Designing a nanobody against archaeal ribosomal protein L30

The target is 50S ribosomal protein L30 from Candidatus Woesearchaeota, a component of the large ribosomal subunit. The site lies across helices near the two ends of the chain and the loops beside them.

Target sequence: MAKKQKAQDQQVVGEDSTLKELRQKITDNKVVLGTERVLKALREQAVERVLVARNCPDQIRNDLVHYAALVNIPIITLGLNNEELGVFCKKNFFVSVLATQ

Starting nanobody (VHH, 124 residues): QVQLVESGGSLVQPGGSLRLSCAASGRAYLLKIMGWFRQAPGKEREFVAAITLSSGSTNYADSAKGRFTLSRDNTKNTVYLQMNSLKPDDTAVYYCAADIIDLTSFGEEDFEYWGQGTQVTVSS

The predicted pose of the binder on its target:
């Protein structure tokens, strides 16, 4: 039985279904990495949802919440830190912010 | 970023026992789950067992329950598969698998990291 997800701008603990969906999007090359690129994608209304690492700085998270709300896009906080999320995305750099398309 | 090396595969008689080891290296500290799959000739790779590294919680395929025990040694980044009451049907290449998320489904496609495999042969 899947765990109930929290509302927008909330942490998701035990988030296996979310990470499986993200892994599929990564495989399909349907992700945007990095704060600047995510903000651009939000302005272009080409975002399904925004995902952030659990250690994403509050300032960046709050900016994303603000801009995502303007276009009614949910933000999910992952249980992965930025190092783990970078590896999850198969990158050799840390990832604090990404969006699915 | 993570390498997995299996060892311990051997030829054993039916009813015998064998212990497989899988050592993780590189950025092994990122791993949340490790486990074992096996592939017999002409068959698809199938799940055997997995262990969540932080808690020690285990999941076993039906074919392994009661006969196989998976354990971990976090100080060595190693997991062990103790296989008892071995049958000819257990003959396969056994593969170590691992991932950086704590998986709740155990398909081949769910695991990111794989070893090269170790051969287990159960034959009289």
């Amino acid at each position: 039985m899947a765990k109930k997800q929290k509302a927008q701008d909330q942490q998701v603990v035990g988030e296996d279904s979310t990470l499986k969906e993200l892994r599929q999007k990564i495989t399909d090359n349907k992700v945007v990495l990095g704060t600047e690129r995510v903000l651009k994608a939000l302005r272009e209304q080409a975002v399904e949802r925004v995902l952030v690492a659990r250690n994403c700085p509050d300032q960046i998270r709050n900016d994303l919440v603000h801009y995502a709300a303007l276009v009614n896009i949910p933000i999910i906080t992952l249980g992965l830190n930025n190092e783990e999320l970078g590896v999850f995305c198969k990158k050799n750099f840390f990832v604090s912010v990404l969006a699915t398309q | 970023q993570v390498q997995l090396v299996e060892s311990g595969g051997s030829l054993v008689q039916p009813g015998g026992s064998l212990r497989l080891s899988c050592a993780a290296s590189g950025r092994a500290y990122l791993l949340k789950i490790m486990g074992w799959f096996r592939q017999a000739p002409g068959k698809e790779r199938e799940f055997v067992a997995a262990i969540t590294l932080s808690s020690g919680s285990t999941n076993y395929a039906d074919s392994a329950k009661g006969r196989f025990t998976l354990s971990r040694d976090n100080t060595k980044n190693t997991v062990y598969l103790q296989m008892n009451s071995l049958k000819p049907d257990d003959t396969a290449v056994y593969y170590c698998a691992a991932d950086i998320i704590d998986l709740t489904s155990f398909g081949e496609e769910d695991f990111e990291y794989w070893g090269q495999g170790t051969q287990v042969t159960v034959s009289s």

Numbering runs sequentially along each chain, with no antibody scheme applied. Every structure and binding effect described here is predicted by computation rather than measured.

In the starting model, the binder's CDR1 sits against target Glu83, Glu84 and Val87. CDR3 covers a hydrophobic patch made of target Leu19, Val87 and Phe88, and reaches the charged Asp16, Lys20, Arg23 and Lys90 around it. All mutations are in the binder, and each mutant is compared with the parent sequence, meaning the best design up to that point.

1. Thr104Ser, in CDR3, makes the modelled interaction stronger. Threonine rests against target Asp16 and hydrogen-bonds to it, partly through the backbone, whereas serine holds no lasting contact. The neighbouring binder Leu103, however, now settles against target Asp16 and Lys20. Removing the branching methyl may let the loop seat itself better. This mutant becomes the parent sequence.

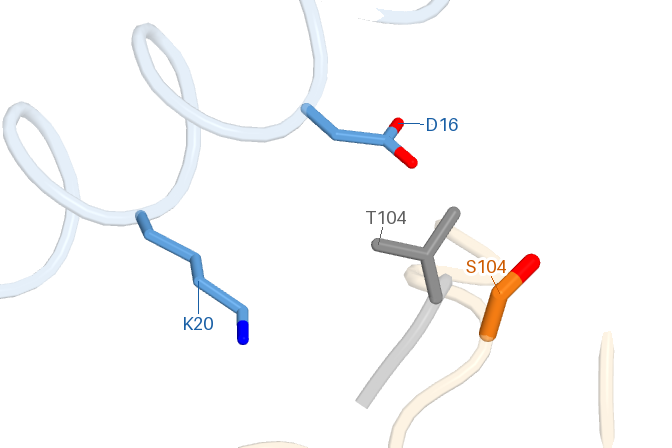
Thr104Ser near target Asp16 and Lys20, with the old side chain in gray, the new one in orange and target residues in blue. These views use one predicted model apiece and draw its polar contacts as dashes; the text counts only contacts that most of the models share.

2. With Tyr113Lys, in CDR3, predicted affinity falls. Tyrosine only grazes target Val87, and lysine finds no stable partner. The pose shifts, and binder Leu103 loses its hold on target Asp16 and Lys20, although binder Glu112 gains a salt bridge to target Arg23. The ring may matter more for supporting the loop than for touching the target.

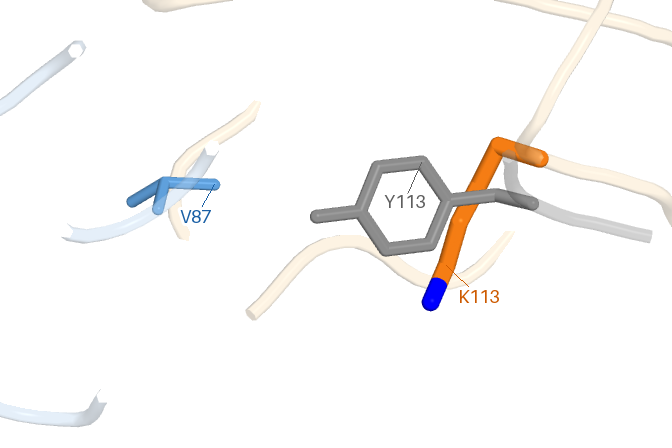
Tyr113Lys, shown with target Val87.

3. Ile100Phe, in CDR3, is computed to be strongly unfavorable. Isoleucine fits against target Val87 and Phe88, while the mutant cannot be placed on the target reliably. Both side chains are hydrophobic, so shape is the likely problem: a broad, rigid ring may not fit where the branched chain does.

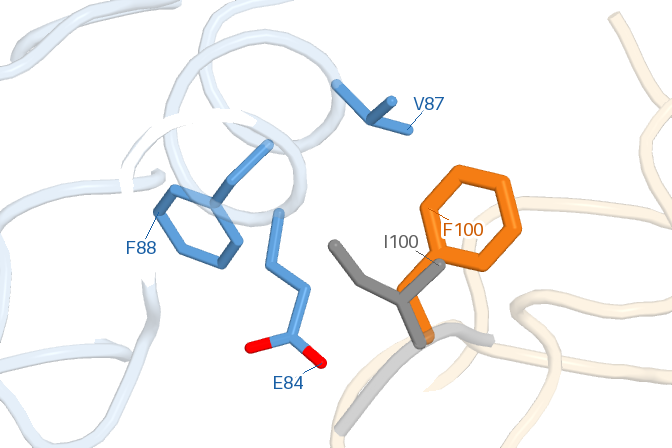
Ile100Phe beside target Glu84, Val87 and Phe88.

4. Asp102Ile, in CDR3, leaves computed binding about the same. Aspartate only brushes target Asp16, and in a shifted pose isoleucine brushes target Ala7, Asp9 and Gln11. Gains elsewhere, including binder Ile101 against target Arg23, seem to offset contacts lost at target Lys20. The parent sequence stays as it is.

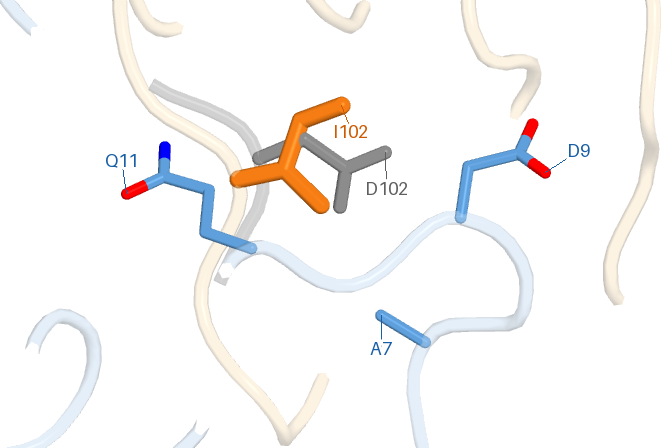
Asp102Ile with target Ala7, Asp9 and Gln11, the old binder overlaid on the new pose.

5. Asp99Tyr, in CDR3, is predicted to destabilize the complex severely. Aspartate forms a salt bridge with target Arg23, and with tyrosine the model finds no dependable binding arrangement. Losing the charge and adding bulk next to the hydrophobic patch could both contribute.

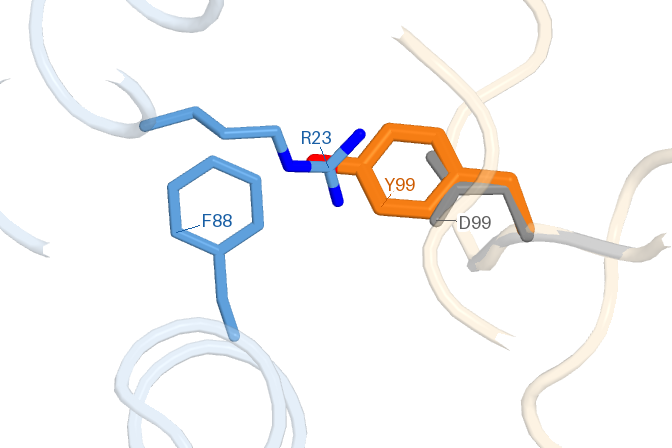
Asp99Tyr near target Arg23 and Phe88, the mutant overlaid on the earlier design's pose.

6. For Tyr29Ser, in CDR1, computed binding goes down. Tyrosine both lies against target Glu83 and hydrogen-bonds to it, and serine keeps neither contact. It still has a hydroxyl, but is presumably too short to deliver it to the carboxylate.

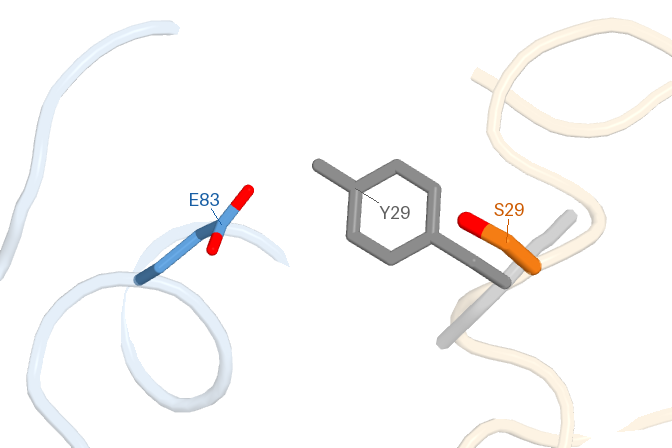
Tyr29Ser, shown with target Glu83.

7. Tyr29Trp makes the modelled interaction much weaker. In place of the tyrosine's well-defined contact with target Glu83, there is no trustworthy pose to inspect. Tryptophan is also aromatic and can donate a hydrogen bond, but its larger ring and differently placed donor may suit this spot less well.

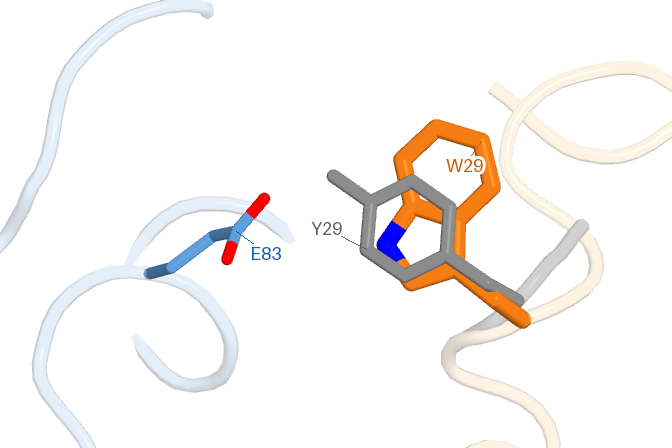
Tyr29Trp, shown with target Glu83.

8. With Leu103Phe/Glu109Ser, both in CDR3, predicted affinity rises. Phenylalanine keeps the leucine's contacts with target Asp16 and Lys20, extends to Leu19, and makes a backbone hydrogen bond to Lys4 in the target's N-terminal tail. Position 109 only skims target Arg23, before and after. Elsewhere, binder Ile101 reaches target Leu80 and framework Phe47 meets target Ala2. Fuller coverage of the helix by the ring is a plausible explanation, but the mutations are not tested separately. Both enter the parent sequence.

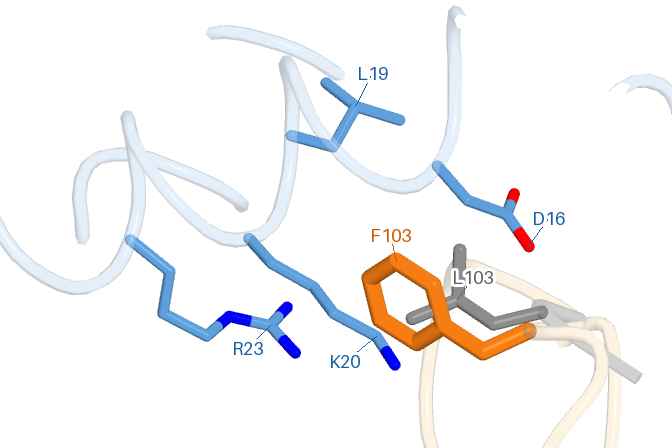
Leu103Phe with target Asp16, Leu19, Lys20 and Arg23, the old binder overlaid on the new pose.

9. Asp99Glu/Phe103Trp is computed to be unfavorable. Glutamate keeps the salt bridge to target Arg23, and tryptophan keeps the phenylalanine's contacts while adding a backbone hydrogen bond to target Lys6. Binder Ser105 does lose its hydrogen bond to target Lys20. The larger side chains may strain the loop, but the contacts give no clear explanation and single out neither mutation.

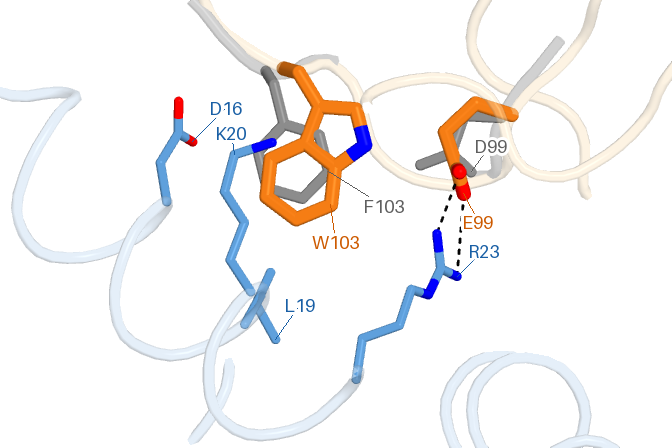
Asp99Glu/Phe103Trp among target Asp16, Leu19, Lys20 and Arg23.

10. Asp102Ile/Glu112Asp, both in CDR3, weakens the modelled interaction. The shorter acid at 112 still bridges target Arg23 and Lys90. In the current parent sequence, though, Asp102 has a salt bridge to target Lys4, which isoleucine cannot make, and binder Phe47, Phe103 and Phe106 also lose contacts with the tail. This could be why a mutation that looks neutral in mutant 4 now accompanies a loss, though Glu112Asp may contribute.

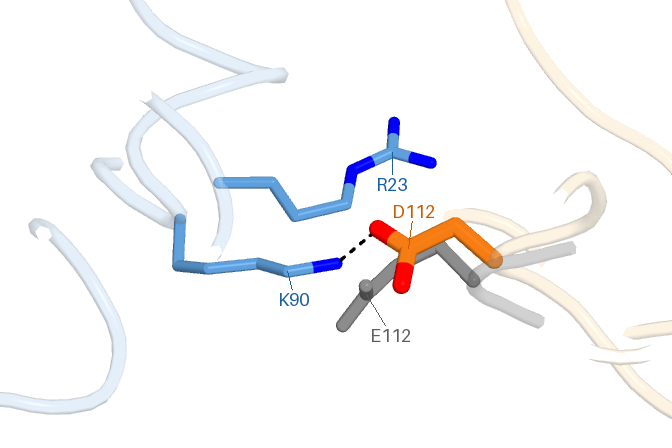
Glu112Asp, shown with target Arg23 and Lys90.

11. Leu30Tyr/Lys32Tyr, both in CDR1, is predicted to destabilize the complex. Tyr30 keeps the leucine's contacts with target Glu83 and Val87 and adds a hydrogen bond to Glu83. Tyr32 leans on target Lys4, giving up the lysine's salt bridge to Glu84. The pose shifts, and binder Arg27 and Tyr29 lose their interactions with target Glu83. The new contacts apparently fail to repay what is lost along this acidic edge.

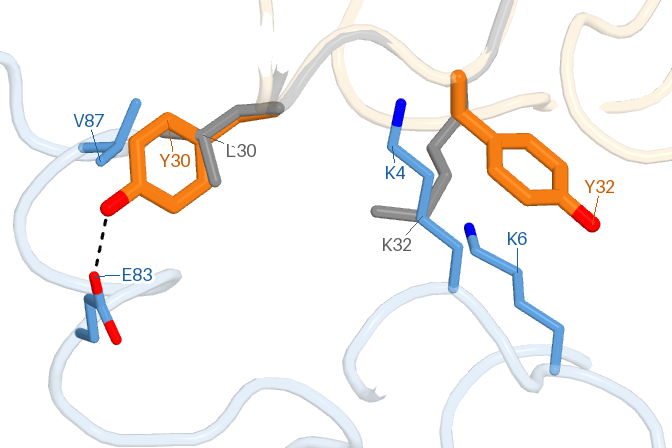
Leu30Tyr/Lys32Tyr with target Lys4, Lys6, Glu83 and Val87, the old binder overlaid on the new pose.

12. With Asp102Trp, computed binding goes down. The salt bridge to target Lys4 gives way to ring contact with target Asp9. Binder Phe103 loses its backbone hydrogen bond to Lys4, and binder Phe106 comes away from target Lys3. This single mutation suggests that, in this background, the acid helps hold the lysine-rich tail against CDR3.

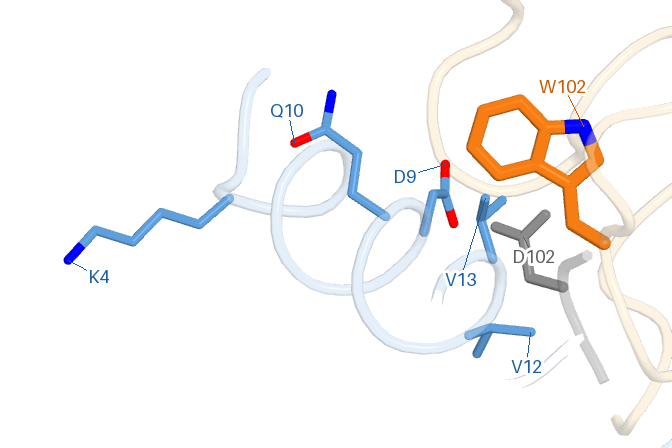
Asp102Trp near target Lys4, Asp9, Gln10, Val12 and Val13.

13. Predicted affinity falls with Tyr29Trp/Asp102Asn. Here Trp29 does hydrogen-bond to target Glu83, but lacks the tyrosine's close packing. Asparagine, similar in size to aspartate but uncharged, loses the salt bridge to target Lys4 and only grazes Val12, and other tail contacts go too. Either mutation could be responsible, and the contacts do not explain why the drop is milder than for Tyr29Trp alone in the earlier background.

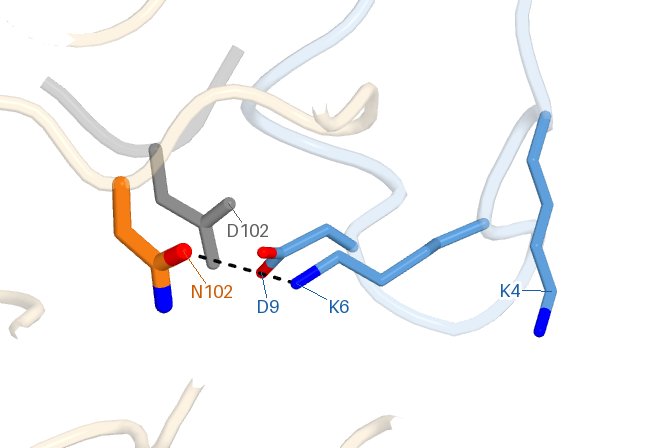
Asp102Asn near target Lys4, Lys6 and Asp9.

14. Arg27His, in CDR1, is predicted to stabilize the complex. Arginine forms a salt bridge with target Glu83, whereas histidine lies against target Val87. Binder Leu30 gains contact with target Glu84, and binder Glu112 nestles against target Arg23, though hydrogen bonds to target Lys4 and Lys20 are lost. An exposed salt bridge is often worth little, so a compact ring on the hydrophobic patch may be the better trade. This mutant becomes the parent sequence.

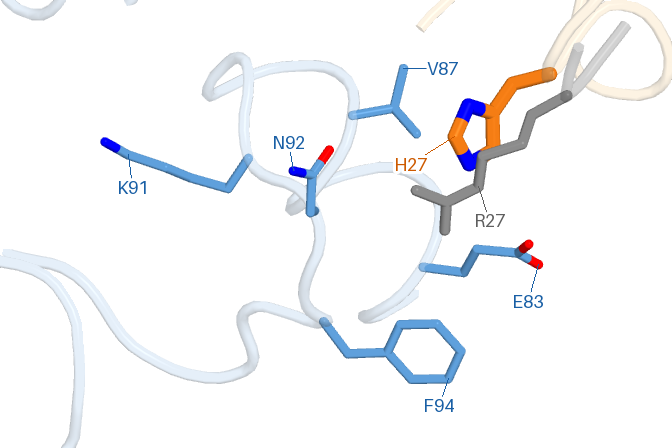
Arg27His with target Glu83, Val87, Lys91, Asn92 and Phe94.

15. Ile33Thr, in CDR1, leaves predicted affinity essentially unchanged. The pose shifts, but neither side chain keeps a contact with the target, which fits a position outside the interface proper. The mutation is not carried forward.

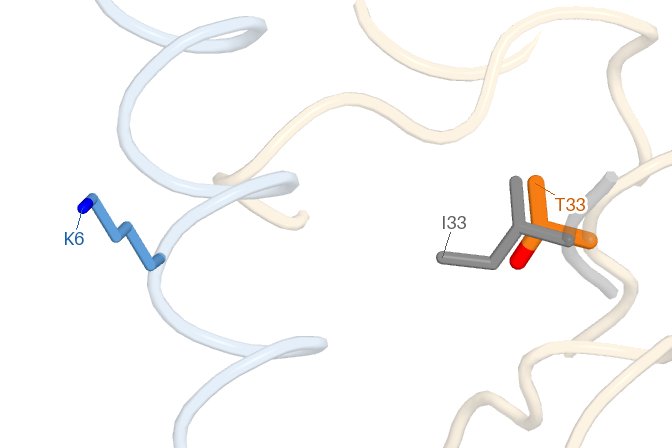
Ile33Thr, shown with target Lys6.

16. Ile33Thr/Ile101Val is computed to be about neutral. Thr33 again stays clear of the target. In CDR3, valine keeps the isoleucine's contacts with target Leu19 and Phe88 but no longer reaches Leu80, suggesting that this extra reach adds little. The parent sequence is retained.

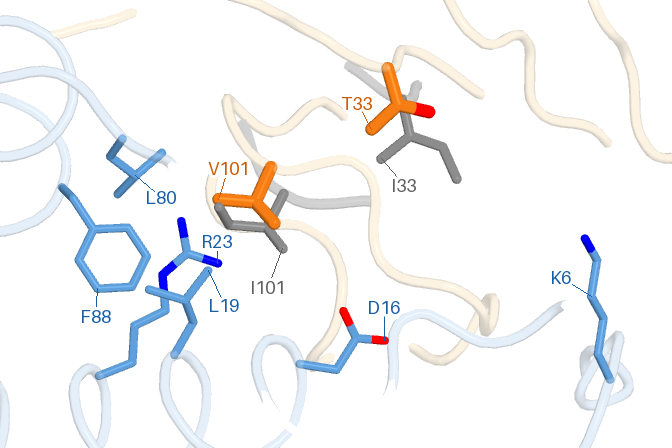
Ile33Thr/Ile101Val with target Lys6, Asp16, Leu19, Arg23, Leu80 and Phe88.

The best design overall is mutant 14, which carries Arg27His/Leu103Phe/Thr104Ser/Glu109Ser. Its predicted binding is far stronger than that of the starting nanobody, and its interface is modelled with confidence.

Final sequence: QVQLVESGGSLVQPGGSLRLSCAASGHAYLLKIMGWFRQAPGKEREFVAAITLSSGSTNYADSAKGRFTLSRDNTKNTVYLQMNSLKPDDTAVYYCAADIIDFSSFGESDFEYWGQGTQVTVSS

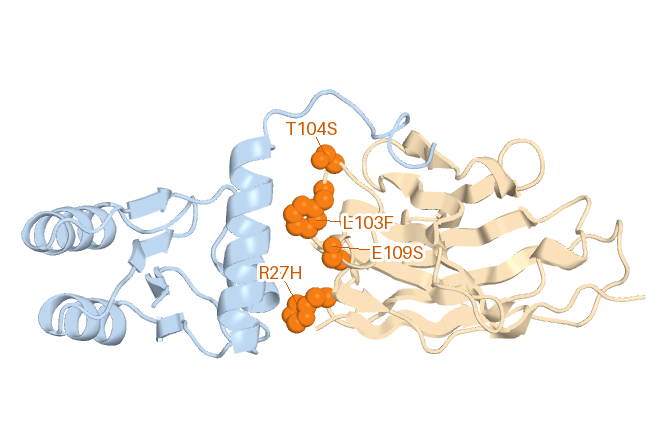
The whole final complex, with the target in pale blue, the binder in pale orange and side chains that differ from the start as orange spheres.

For this target, the predictions favor a closely fitted hydrophobic center. That means branched aliphatic side chains at binder positions 100 and 101 over target Leu19, Val87 and Phe88, with valine tolerated at 101. Phenylalanine at 103 covers target Asp16, Leu19 and Lys20, beside a small serine at 104.

Around that center, the models favor acids facing the target's basic residues: Asp99 at Arg23, Glu112 between Arg23 and Lys90, and Asp102 at the tail, where its partner in the final model is Lys6. In CDR1 they favor histidine at 27 and leucine at 30 against target Val87, tyrosine at 29 for target Glu83, and lysine at 32 for target Glu84.

The changes to avoid, on these predictions, are aromatic bulk at 99 or 100, serine or tryptophan at 29, lysine at 113, and removal of the charge at 102 once it engages the tail. The paired enlargements at 30 and 32 and at 99 and 103 also lower computed binding despite adding hydrogen bonds, so judge each new contact against what the rest of the interface gives up.